Q: What surface does the binder cover?

A: It covers a mostly helical patch of a STAS/SEC14 domain-containing protein from Hymenobacter, where nonpolar side chains lie alongside lysines. The binder is a nanobody. Every structure and outcome here is a computed prediction, untested by experiment.

Q: These are the sequences, numbered sequentially along each chain rather than by an antibody scheme.

Target: MSLPFTKEITYTSSALCNVVCHPDGYLRLDWKNARATSAEVRETYQQVAAALKRYGLRKILSIHDHRQPIPLDVQKWMTDEWIPSTVLATGWAYCAVVESHQPLTRLAVKAIISVSSQQLTFHYSSAVEEGIAWLRSHN

Starting nanobody: EVQLVESGGGLVQAGGSLGLSCSASGLTFLTISMGWYRQAPGKQREFVARIFYFGLTQYADTVKGRFTISRDNAKNTVYLQMNSLKPEDTAVYYCSSEDEYDNRYWGQGTLVTVSS

Is Y53P, in CDR2, likely to make the binder stickier?

A: No, likely far less sticky. The binder's Tyr53 rests against the target's Leu104 and Leu107, and with proline no reliable pose emerges. Proline removes the aromatic ring and constrains the backbone, and either could be responsible.

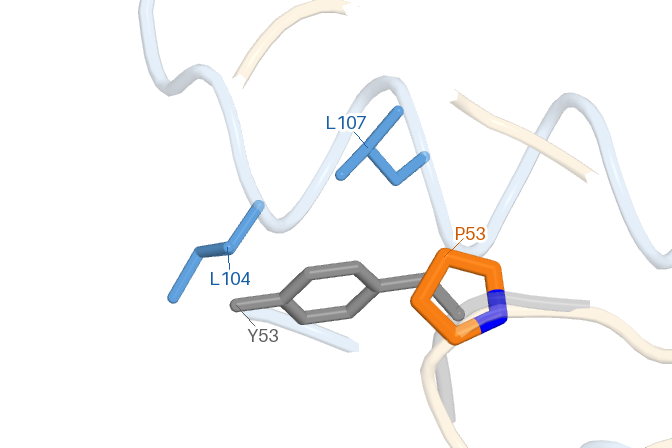
Y53P laid onto the earlier pose near the target's Leu104 and Leu107, with the old side chain gray, the new one orange and target residues blue. These views use one predicted model apiece and draw its polar contacts as dashes; the discussion ignores those that don't recur across predictions.

Q: True or false: L30I, in CDR1, is predicted to bind less tightly than the best design so far.

A: True. Leucine and isoleucine both touch the target's Leu107, so the contacts leave the loss unexplained. Branching nearer the backbone may fit less well.

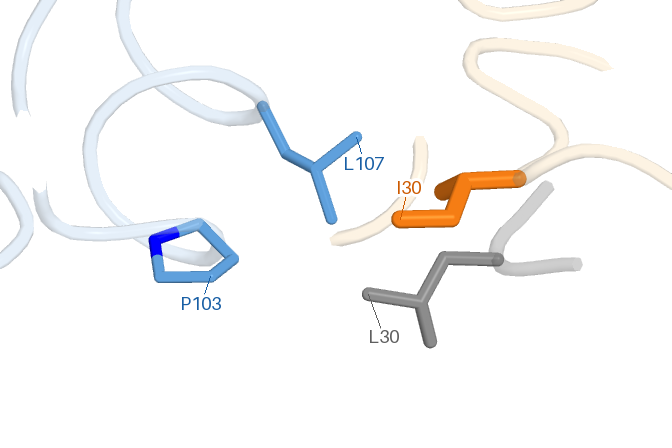
L30I beside the target's Pro103 and Leu107.

Q: How is L56P, in CDR2, expected to fare?

A: Worse. The binder's Leu56 meets the target's Lys76, Ala111 and Val115, but proline keeps only Val115, and the pose shifts. The binder's Ile32 gains Ala111, while its Tyr53 trades Leu104 for Leu72 and a hydrogen bond to Gln75. Its Phe54 loses Leu104 and Ala108. The new contacts apparently cannot replace the lost nonpolar packing.

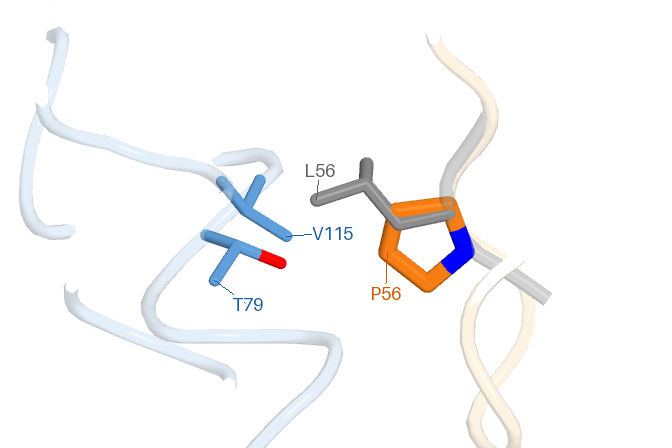
L56P near the target's Thr79 and Val115, with the old binder laid onto the new pose.

Q: Is D102N, in CDR3, likely to make it stickier?

A: Yes, likely stickier, and the replacement is carried forward. The binder's Asp102 forms a salt bridge with the target's Lys110, whereas neutral asparagine makes no lasting contact. That does not explain the gain, though exposed salt bridges often contribute little.

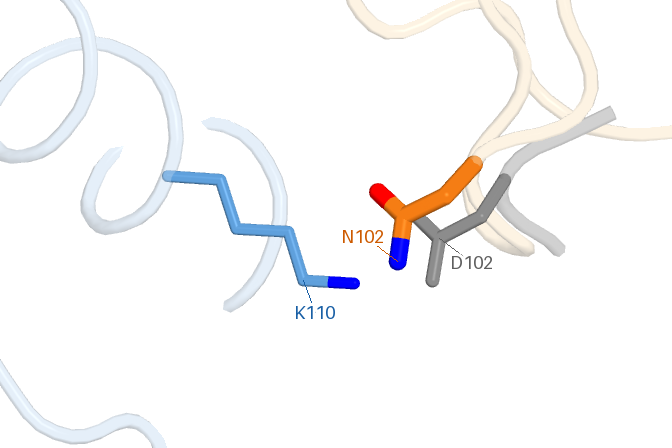
D102N near the target's Lys110.

Q: True or false: L30G is predicted to bind less tightly than the best design so far.

A: True, far less tightly. The binder's Leu30 now lies against the target's Pro103 and Leu107, while glycine only grazes Leu107. The binder's Phe29 picks up Pro103, but its Phe54 loses Pro69, in a target loop. Glycine probably leaves a gap and loosens CDR1.

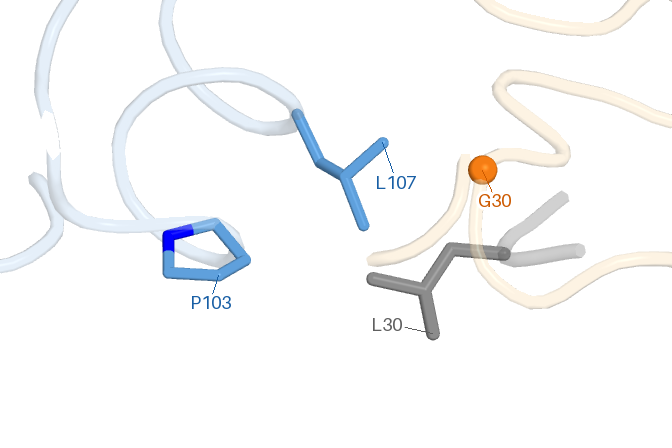
L30G beside the target's Pro103 and Leu107.

Q: How does F52M, in CDR2, fare in the prediction?

A: Far worse. The binder's Phe52 covers the target's Ala111, Ser114 and Val115, and methionine yields no dependable pose. Methionine is also nonpolar, which suggests that the ring's flat, rigid shape matters.

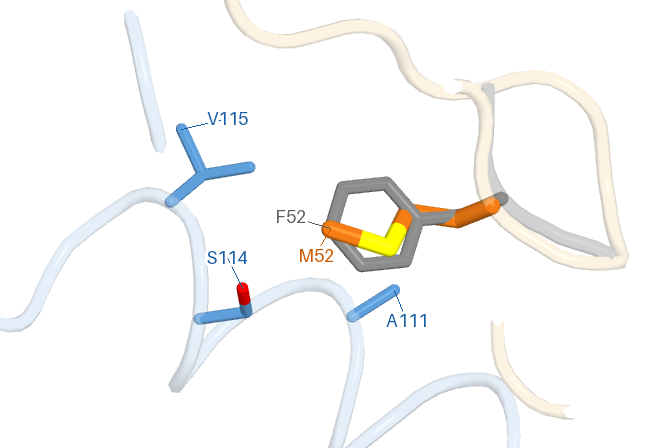
F52M beside the target's Ala111, Ser114 and Val115.

Q: Is L56I likely to make the binder stickier?

A: No, likely less sticky. Isoleucine keeps the target's Lys76 and adds Gln75, but gives up Ala111 and Val115. The binder's Phe54 also trades Pro69 for Gln75. Like proline, isoleucine seems unable to span the site as leucine does.

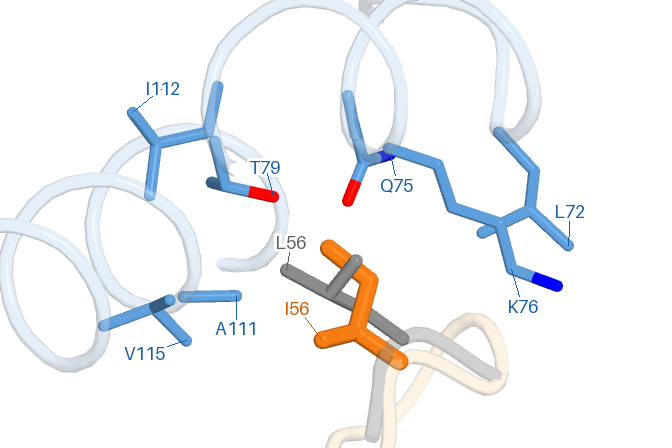
L56I among target residues including Gln75, Lys76, Ala111 and Val115.

Q: True or false: T31W, in CDR1, is predicted to bind less tightly than the best design so far.

A: False; it is predicted to bind more tightly, and it joins D102N. Threonine and tryptophan each only brush the target's Leu107, so the contacts offer no explanation.

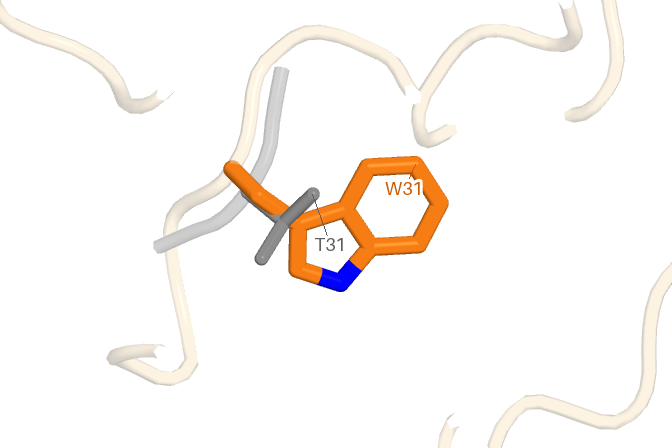
T31W, with no target residue close enough to draw.

Q: How is T28D, also in CDR1, expected to fare?

A: Worse. Neither threonine nor aspartate stays in contact with the target. The added charge might disturb the loop, but the cause is unclear.

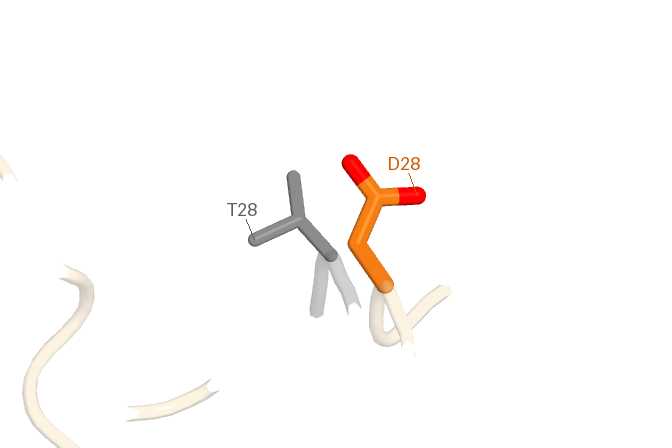
T28D, with no target residue near enough to show.

Q: Is F52K likely to make the binder stickier?

A: No, likely far less sticky. Phenylalanine's packing against the target's Ala111, Ser114 and Val115 gives way to an uncertain pose. Lysine brings charge to a largely nonpolar spot and, like methionine, offers a flexible chain where a ring seems needed.

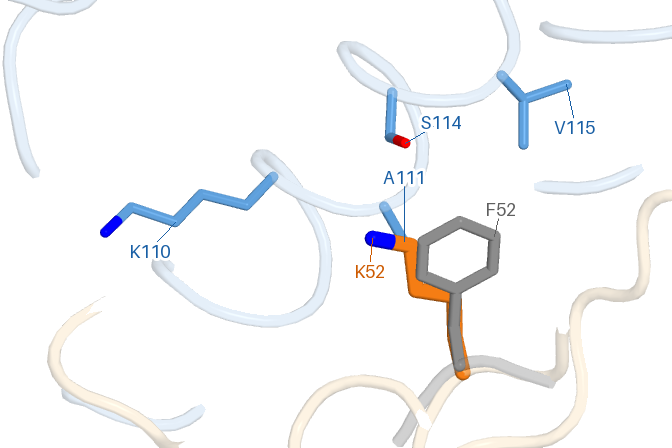
F52K laid onto the earlier pose near the target's Lys110, Ala111, Ser114 and Val115.

Q: True or false: I32L, in CDR1, is predicted to bind less tightly than the best design so far.

A: False; predicted binding is tighter, and this round's replacement is kept. At this stage the binder's Ile32 rests only on the target's Lys110, while leucine reaches Leu107 too. Branching farther out probably lets it join Leu107 to the nonpolar stem of Lys110.

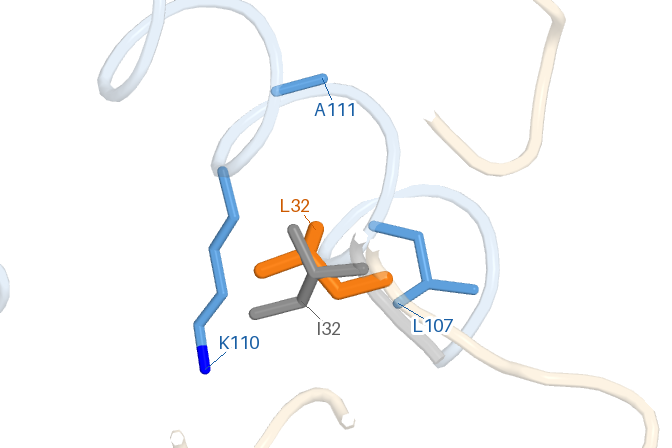
I32L beside the target's Leu107, Lys110 and Ala111.

Q: How does L32D fare in the prediction?

A: Far worse. Aspartate scarcely reaches the target's Leu107 and Lys110, which leucine packs against. Although its charge is opposite to lysine's, it appears too short and polar for this spot.

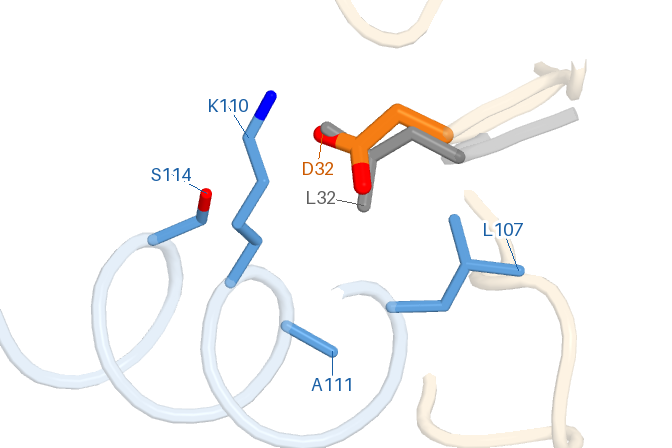
L32D near the target's Leu107, Lys110, Ala111 and Ser114.

Q: Is L32E likely to make the binder stickier?

A: No, likely less sticky. Glutamate keeps leucine's contacts with the target's Leu107 and Lys110, but no salt bridge appears. Its extra length may explain why it loses less than aspartate, while its charge probably still sits poorly beside Leu107.

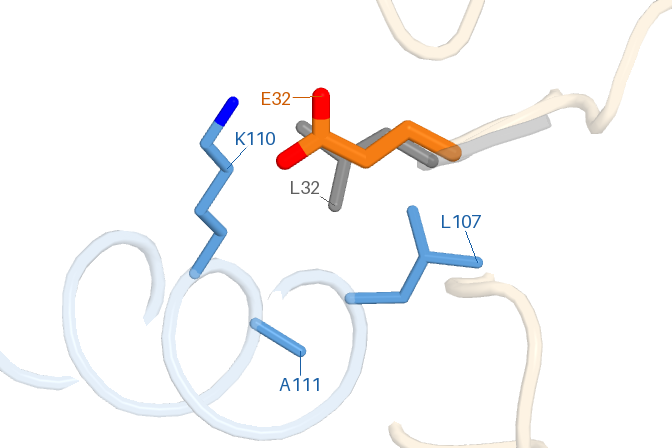
L32E beside the target's Leu107, Lys110 and Ala111.

Q: True or false: Y53W is predicted to bind less tightly than the best design so far.

A: True, far less tightly. Tryptophan touches the target's Leu104 and Leu107 just as tyrosine does, so the contacts do not account for the drop. Together with the proline round, it suggests a need for tyrosine's particular size and shape.

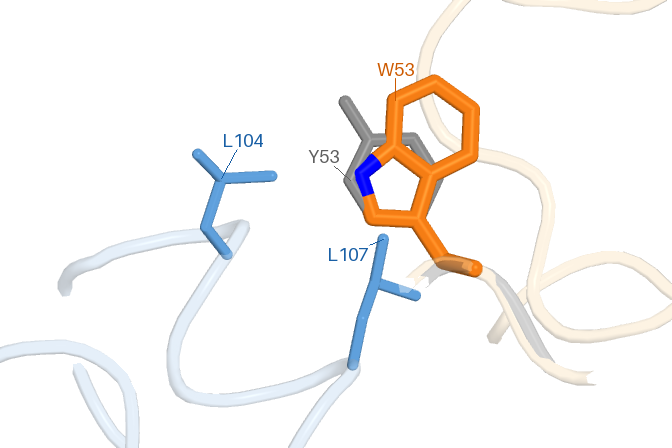
Y53W beside the target's Leu104 and Leu107.

Q: How is S33D, in CDR1, expected to fare?

A: Worse. Neither serine nor aspartate holds a contact with the target, so any effect is presumably indirect, perhaps on the neighboring binder residue Leu32.

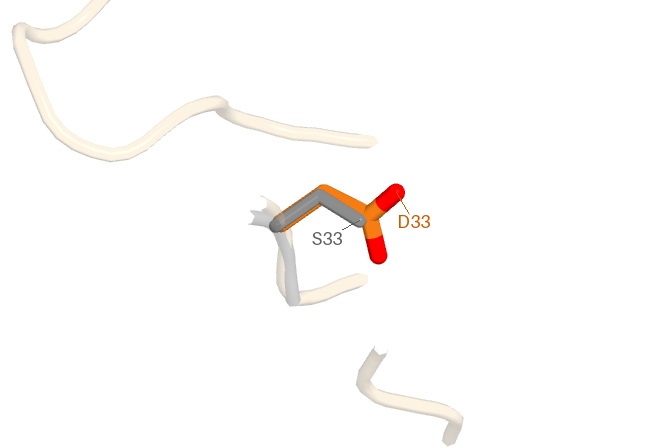
S33D, with no target residue close enough to draw.

Q: Is F54P, in CDR2, likely to make the binder stickier?

A: No, likely far less sticky. The binder's Phe54 nestles against the target's Pro69, Leu104 and Ala108, while proline merely skims Gln75. A broad nonpolar contact disappears, and the loop may be strained as well.

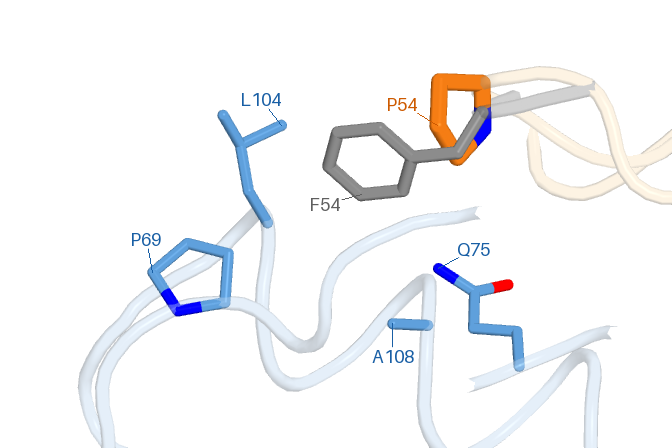
F54P among the target's Pro69, Gln75, Leu104 and Ala108.

Q: Which design is best overall?

A: The one carrying T31W, I32L and D102N. Its modelled interface is confident, and its predicted binding is far better than the starting design's.

Final nanobody: EVQLVESGGGLVQAGGSLGLSCSASGLTFLWLSMGWYRQAPGKQREFVARIFYFGLTQYADTVKGRFTISRDNAKNTVYLQMNSLKPEDTAVYYCSSEDEYNNRYWGQGTLVTVSS

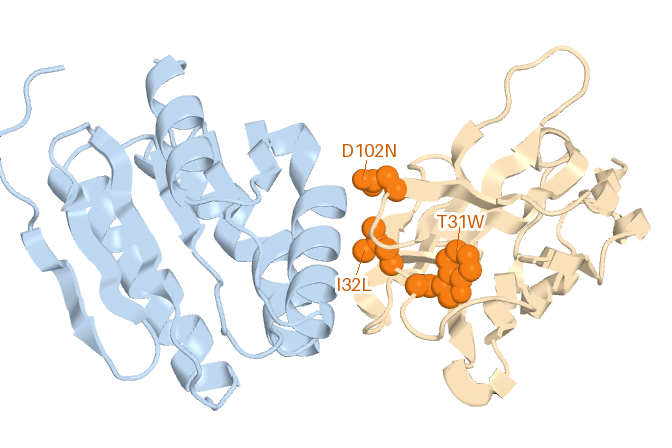
The final complex, with the target pale blue, the binder pale orange and side chains that differ from the start as orange spheres.

Q: What does this target want from a binder?

A: The predictions favor closely fitted nonpolar packing along the target's helical stretch from Leu104 to Val115. In CDR2, that means Phe52 over the target's Ala111, Ser114 and Val115, Tyr53 on Leu104 and Leu107, and Phe54 against Pro69, Leu104 and Ala108. Leucine is preferred to isoleucine at binder positions 30, 32 and 56: the first two meet the target's Leu107, and the last links Gln75 and Lys76 with Ala111 and Val115.

The binder's Trp31 and Asn102 are favored without a clear contact to explain why. Its Gln58 touches the target's Val115, and its Glu100 makes a salt bridge with Arg106 and a backbone hydrogen bond to Lys110, though neither position is varied.

The predictions disfavor proline at binder positions 53, 54 and 56, flexible chains at 52, tryptophan at 53, glycine at 30, and acidic side chains at 28, 32 and 33. At the target's Lys110, they favor packing a leucine against it over offering an opposite charge from position 32 or 102.